Design review of a minibinder against an Alteromonadales lipocalin-like domain-containing protein

The binder covered a surface where several strands of the target lay beside a helix, forming a largely hydrophobic patch with a polar rim and a strand edge open to backbone hydrogen bonds. The target was a lipocalin-like domain-containing protein from Alteromonadales, possibly a single domain of it. Every structure and binding outcome here came from prediction, and nothing was measured.

Target sequence: MKVLTSIFLFLVLTSCSTHSVKNSYNSEDLVGVWELKYDGVPPYWFSQIGFTKTGKKCVLSYEFNSRGEVEMTYYDNRYQVKDGHLYTYVDYSSTPYLRKGEVIKDRIDILKPDYFEVLMVLPFKGDTQEKHLRLDDISPEELCKIVDDFRKINAIS

Starting binder, 72 residues: VSPELKAVAELVANMLDSSRDERIAYLRSQGFVPDEPAPGDPASYFARGTILVRVTLDASLEFFFRKKPRPQ

Predicted complex (target, then binder):
């Protein structure tokens, strides 16, 4: 009885110790570029998301349209990590589905150097964690420049 | 980062201060050819390989990707 109890407690403790357990998440851990793949959620295919040290979050998304083409959409945001959540403050969206001033709230479930998971809490409760893999071949500043250029090319003078 | 994204990013960077006609001329100079628009769509479409560009009447640009290039 005591030996089995000790083994279970030890196994639980070792399992907990292998998790990326952070008592607090901070924005510095998100800095970089990540690829989010959507797991069978039409129309979404994947996104590339850049977090800068200055609090910018720049997004390129790739979405299937009704003709089977992949439409490229883009978003420009600010972000903050607070109380284990990622807040996204929308500054610009190329789509009508998000508007300036809207807030997205994501619960951070895992944050590792090359992988993170979130679950949307606002504007609605998501069904599935969003899984992100780090991209090493582009800086967040480069991604944000691409988004900025898309905004500029479509600005009405 | 895909080669398609790199190509689109370069195109956009070279058209930042261009008029509609200059953007169309630039796309043509880069090997884009006219493509058939959706029914009732007044915009002009241009394609090169897997990249499709929709040029609106007010000069806005929208980018799409196809799995195969359209025959011309």

The binder's first helix laid Leu5, Val8, Ala9 and Val12 across the patch. Its third strand paired with the target's strand edge, with binder Phe63 and Phe65 making backbone hydrogen bonds to target Met72 and Val70. Each variant was made from, and compared with, the best design so far, and its mutations were carried forward only if it improved on that design.

L5I, in the first helix, left the modelled interaction about the same. Leucine had rested against target Leu60 and Met72, whereas isoleucine leaned on Tyr62, and binder Val1 lost its packing against target Asp137. One hydrophobic contact apparently substituted for another.

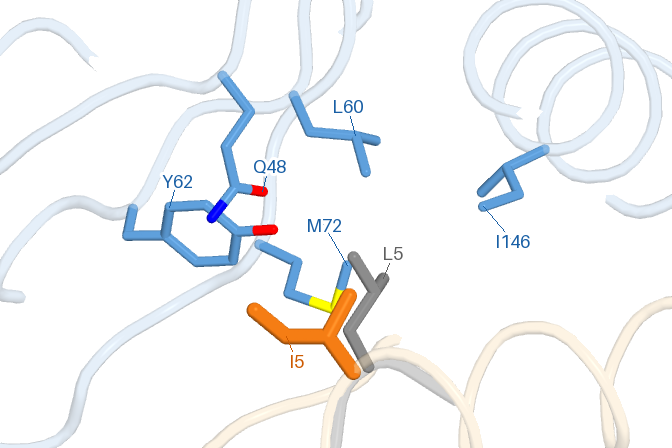
L5I near target Leu60, Tyr62 and Met72, with the old side chain in gray, the new one in orange and target residues in blue. In every panel, a dashed line is a polar contact in that particular model; some don't hold up in repeat predictions, and the text doesn't count them.

V12Y, further along that helix, was computed to be highly unfavorable. Valine had nestled among Asp149, Phe150 and Ile153 of the target helix. With tyrosine the binder could not be placed reliably, so the new contacts were unknown, but the ring was probably too large for the space.

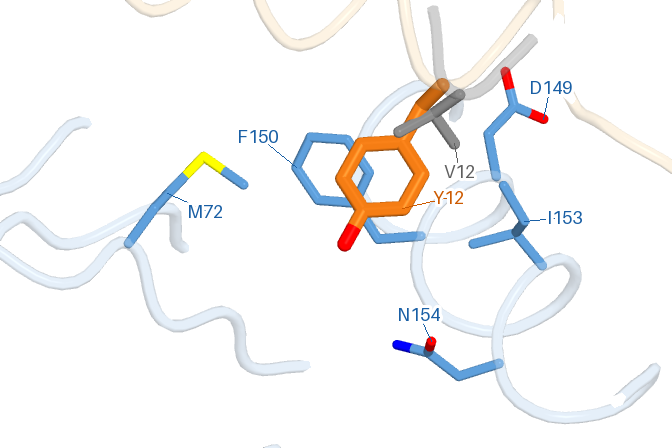
V12Y with target Asp149, Phe150, Ile153 and Asn154.

S60Y, in the third strand, made little difference to predicted binding. Serine had only grazed target Asn154, and tyrosine lay against it. Covering this polar rim residue seemed to be worth little.

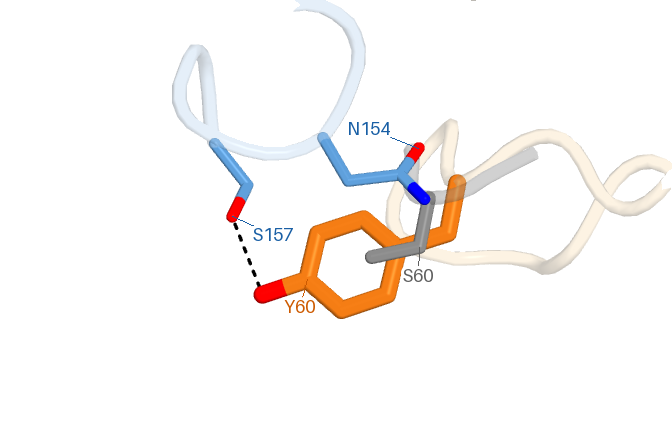
S60Y beside target Asn154 and Ser157.

With V12R, the modelled interaction became far weaker, and again no dependable binding arrangement emerged. Arginine might in principle have paired with target Asp149, but valine had also contacted the nonpolar Phe150 and Ile153. Together with the tyrosine result, this suggested that the site needed a compact side chain.

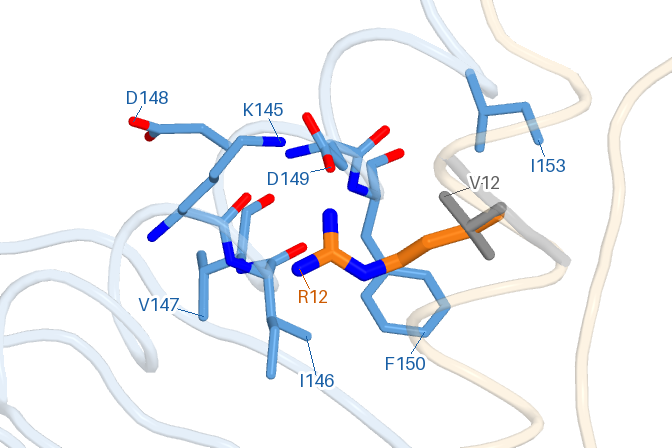
V12R laid onto the earlier design's pose, near target Ile146, Asp149, Phe150 and Ile153.

F65L, in the third strand, strengthened the modelled interaction. Leucine kept the backbone hydrogen bond to target Val70 and the contacts with Tyr62 and Met72, while giving up the ring's packing against Val70. Binder Val8 also reached target Met72, so the smaller side chain may have let helix and strand settle more snugly. This became the best design so far, and Leu65 was carried forward.

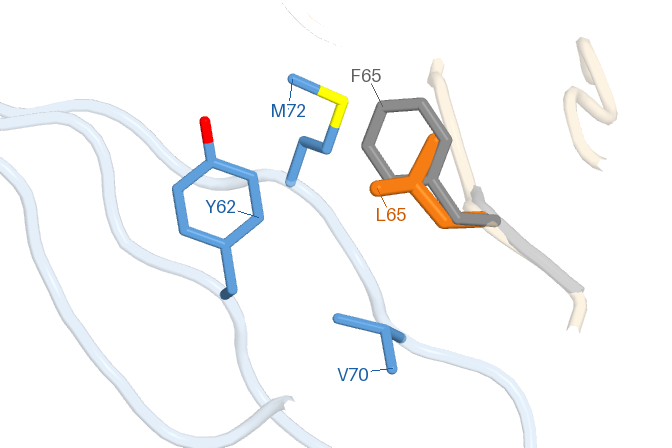
F65L among target Tyr62, Val70 and Met72.

The combination of L5V, R23D and F63V was computed to be unfavorable. In the binder's second helix, Arg23 had lain against target Ile153 and hydrogen-bonded to its backbone, whereas the short, acidic aspartate made no lasting contact. Binder position 5 traded target Leu60 for Tyr62, and Val63 retained the strand pairing and the contacts with target Met72 and Phe150. Losing the arginine was a plausible cause, although it was not tested alone.

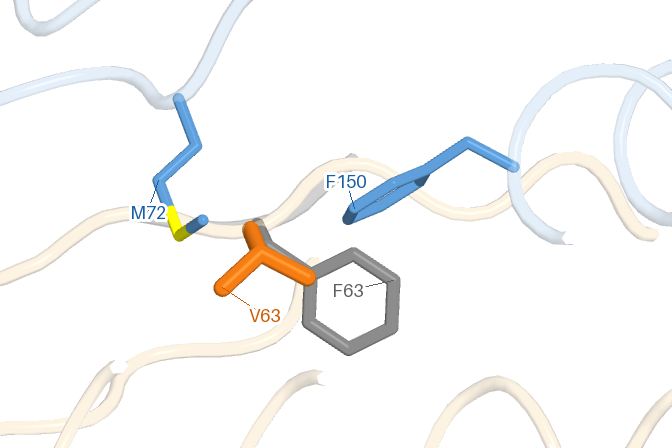
F63V next to target Met72 and Phe150.

Together, A9G, F63Y and F64L weakened the modelled interaction sharply. Glycine gave up most of alanine's contact with target Ile146 and may have loosened the first helix. Binder Tyr63 stayed hydrogen-bonded to target Met72 but stopped packing against it, while Leu64 kept target Glu71 and lost Val70. Packing thinned at every mutated site, so the blame could not be assigned to one.

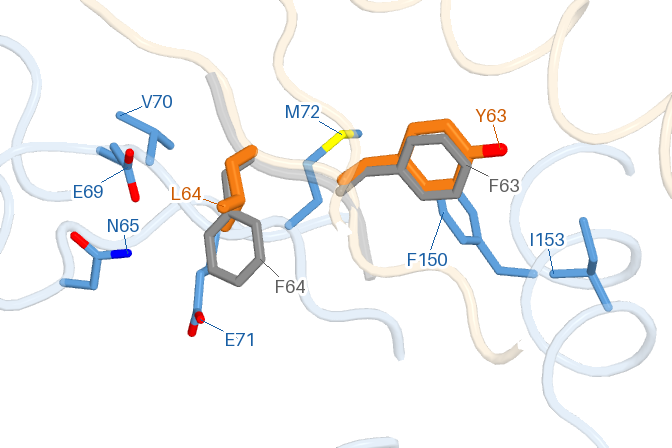
F63Y and F64L with target Val70, Glu71, Met72 and Phe150.

A variant carrying R23K, F64W and L65A was predicted to bind far more weakly. Lysine still touched target Ile153 but lacked arginine's hydrogen bond to the backbone. Alanine kept target Tyr62 yet fell short of Met72, possibly leaving a gap. Tryptophan added a contact with target Glu69, but any benefit from it was outweighed.

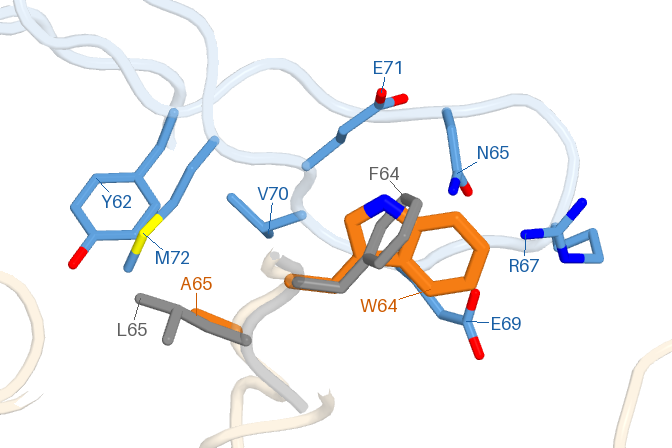
F64W and L65A near target Tyr62, Glu69, Val70, Glu71 and Met72.

On its own, F64N was computed to be very unfavorable. The binder's phenylalanine had covered target Val70 and Glu71, whereas asparagine merely brushed these and their neighbors, and the binder shifted on the target. A broad nonpolar side chain probably helped hold the paired strands in position, even amid polar residues.

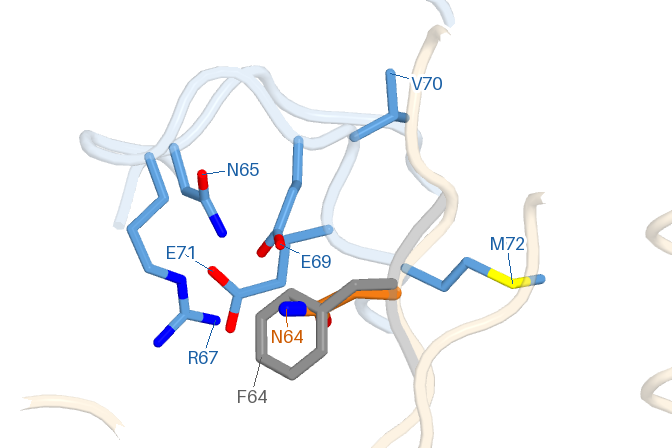
F64N beside target Asn65, Glu69, Val70 and Glu71.

After A13G, L16V and L52S, the modelled interaction was essentially unchanged. In the loop following the first helix, binder position 16 kept target Asp149 and exchanged Ile153 for Lys152. Binder positions 13 and 52 only skimmed target Asp149 and Glu69, respectively, both before and after, which may explain their tolerance.

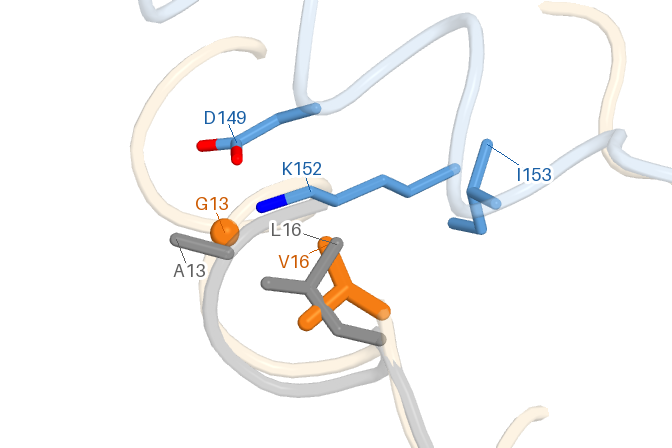
L16V and A13G with target Asp149, Lys152 and Ile153.

L61F, R66G and K67R were computed to be neutral as a group. Like leucine, binder Phe61 lay against target Ile153 and hydrogen-bonded through its backbone to Asn154. The mutations in the loop after the third strand removed a faint contact with target Glu69 and packing against Tyr44, while binder Ser2 gained a hydrogen bond to target Tyr62. These changes either mattered little or cancelled out.

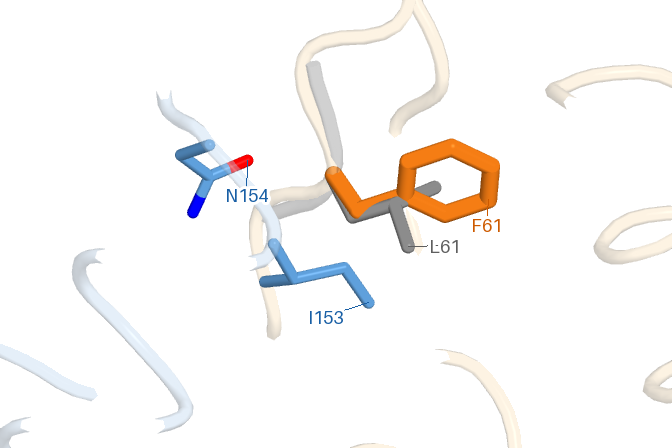
L61F alongside target Ile153 and Asn154.

With F63I alone, predicted binding held steady. Isoleucine preserved the backbone hydrogen bond to target Met72 and the packing against Met72 and Phe150. An aromatic ring thus seemed unnecessary where a branched hydrophobic side chain could reach the same partners. The best design so far kept Phe63.

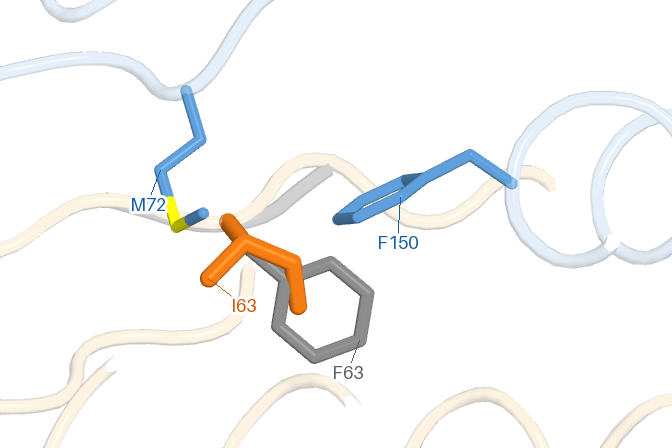
F63I with target Met72 and Phe150.

Combining V1R, L5Q and S60E made the modelled interaction much weaker. At the binder's N-terminus, arginine kept the backbone hydrogen bond to target Asp137 and the contact with Ile138, but packed against Gln48 in place of Asp137. Binder Gln5 left target Leu60, hydrogen-bonded to Gln48 and leaned on Tyr62, while Glu60, like serine, hardly reached target Asn154. These contacts did not explain so large a loss.

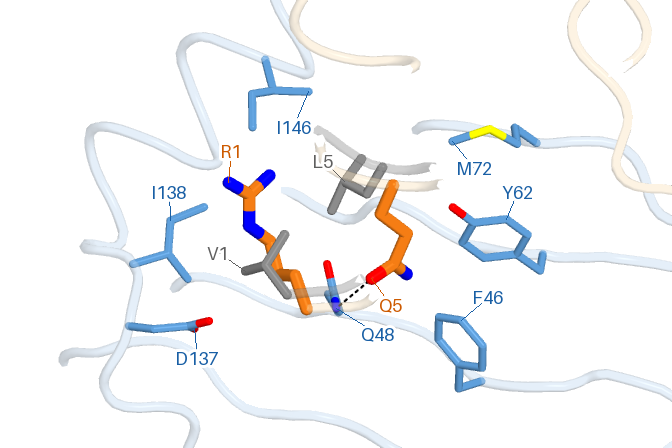
V1R and L5Q near target Gln48, Tyr62, Asp137 and Ile138.

The single mutation L5G was computed to be unfavorable. Leucine's contact with target Leu60 disappeared, glycine scarcely reached Tyr62 and Met72, and binder Val1 no longer packed against target Asp137. Removing the side chain probably left empty space, and glycine's flexibility may also have destabilized the helix.

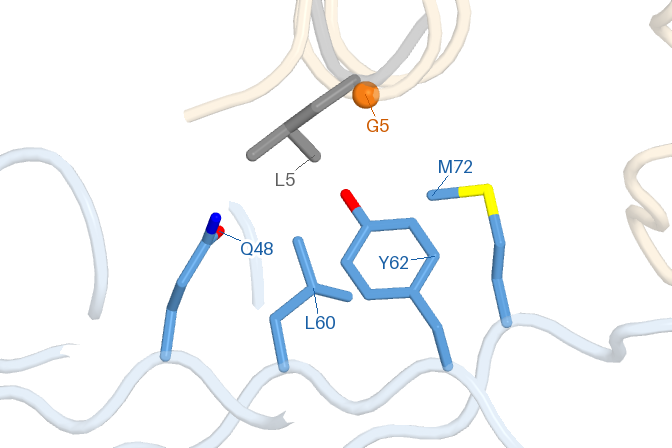
L5G with target Gln48, Leu60, Tyr62 and Met72.

When L5Q, A9F and L61M were combined, the modelled interaction grew stronger. Binder Ala9 had reached only target Ile146, but phenylalanine also contacted Leu60 and Phe150, bridging the target's strands and helix. Binder Gln5 gave up target Leu60 for hydrogen bonds to Gln48 and Tyr62 and packing against Tyr62, while Met61 kept leucine's contacts. The new ring may have taken over hydrophobic surface that glutamine vacated, which would fit L5Q having appeared in a much weaker predicted binder that retained Ala9. No mutation was isolated, however, and all three were carried forward in the new best design so far.

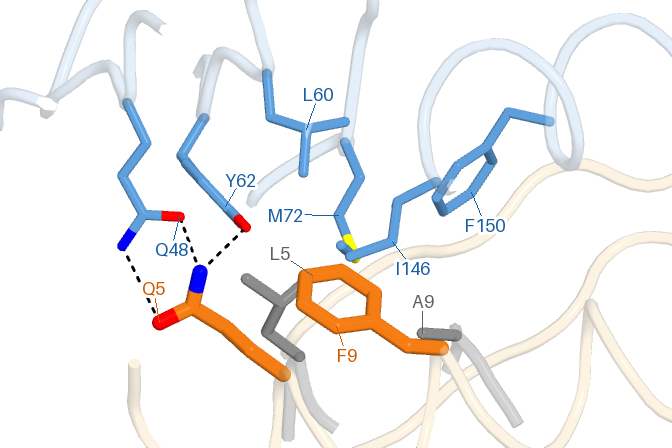
L5Q and A9F among target Gln48, Leu60, Tyr62, Ile146 and Phe150.

D58E, in a binder loop, had no appreciable effect on predicted binding. Neither aspartate nor glutamate made a persistent contact with the target, and the charge stayed the same.

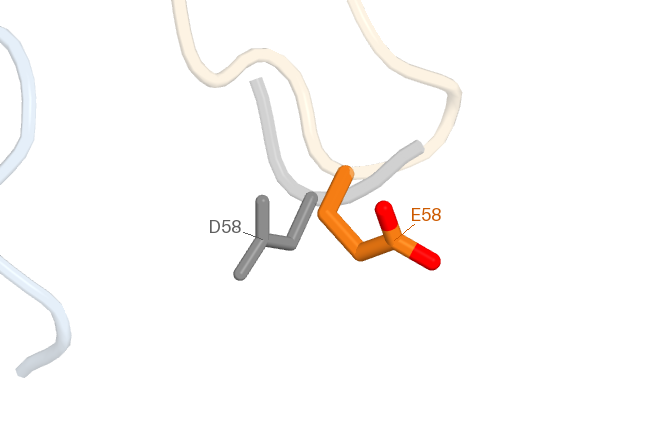
D58E, with no target residue close enough to be drawn.

For F9N, P37H and K67W together, the computed effect was strongly unfavorable. Binder Asn9 kept target Ile146 but lost Leu60 and Phe150, placing a polar amide on the hydrophobic patch. In the loops, histidine hydrogen-bonded to target Arg67 and Glu69 where proline had only grazed Arg67, and tryptophan lay against target Tyr44 where lysine had met the target's Phe64. The binder's own Phe64 also lost target Val70. Removing the ring at position 9 was a likely contributor, though the loop mutations could not be excluded.

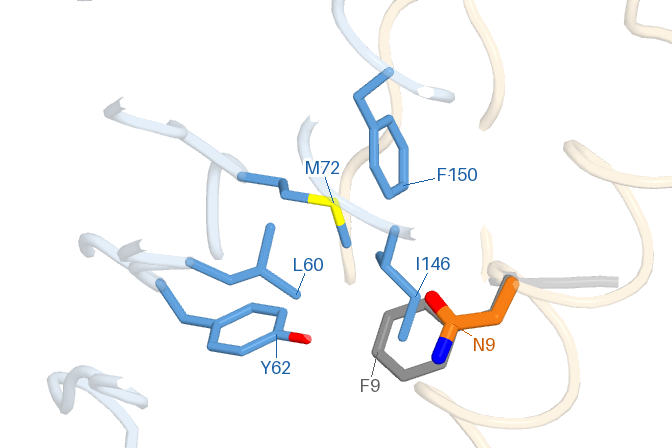
F9N near target Leu60, Ile146 and Phe150.

L52R, in the second strand, left the modelled interaction much as it was and was not kept. Leucine had hardly touched target Glu69. Arginine formed a salt bridge with it but also approached the positive charge of target Arg67, so attraction and repulsion may have offset each other.

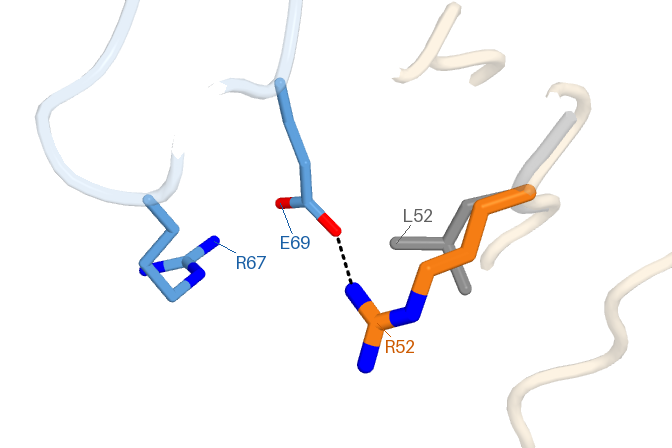
L52R beside target Arg67 and Glu69.

The best design overall carried L5Q, A9F, L61M and F65L. Its interface was predicted with confidence, and its modelled interaction was far stronger than that of the starting binder.

Final sequence: VSPEQKAVFELVANMLDSSRDERIAYLRSQGFVPDEPAPGDPASYFARGTILVRVTLDASMEFFLRKKPRPQ

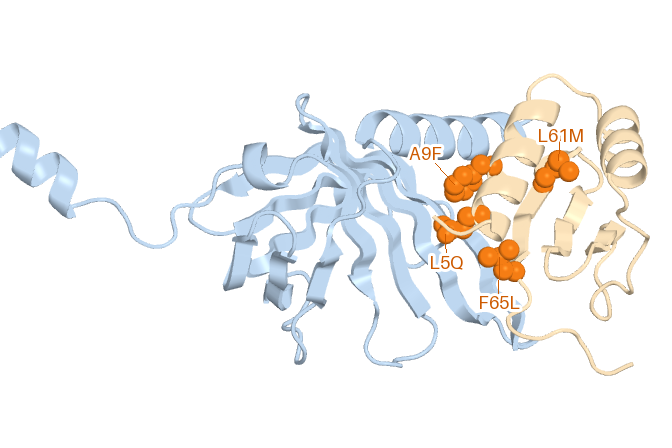
The whole final complex, with the target in pale blue, the binder in pale orange and the side chains that differ from the start as orange spheres.

On this target, the predictions favored a helix lying over the hydrophobic patch and a strand paired with the backbone of target Val70 and Met72. In the binder's helix, they favored a compact valine at position 12 and, as part of one combination, phenylalanine at 9 spanning target Leu60, Ile146 and Phe150, with glutamine at 5 hydrogen-bonding to target Gln48 and Tyr62. In the binder's strand, they favored leucine over phenylalanine at 65 and a broad nonpolar residue such as phenylalanine at 64. Position 63 accepted phenylalanine or isoleucine, and 61 appeared to accept several sizeable hydrophobic residues. Binder Arg23, bonded to the backbone of target Ile153, looked worth retaining, although it was only ever mutated alongside other positions.

The predictions disfavored bulky tyrosine or arginine at binder position 12, asparagine at 64 and glycine at 5. Less certainly, because the evidence came from combinations, they also disfavored glycine or asparagine at 9 and alanine at 65. Extra packing or a salt bridge at the polar rim brought no computed gain, so the modelled interaction seemed to depend most on fitting side chains of suitable size to the central patch and the strand edge.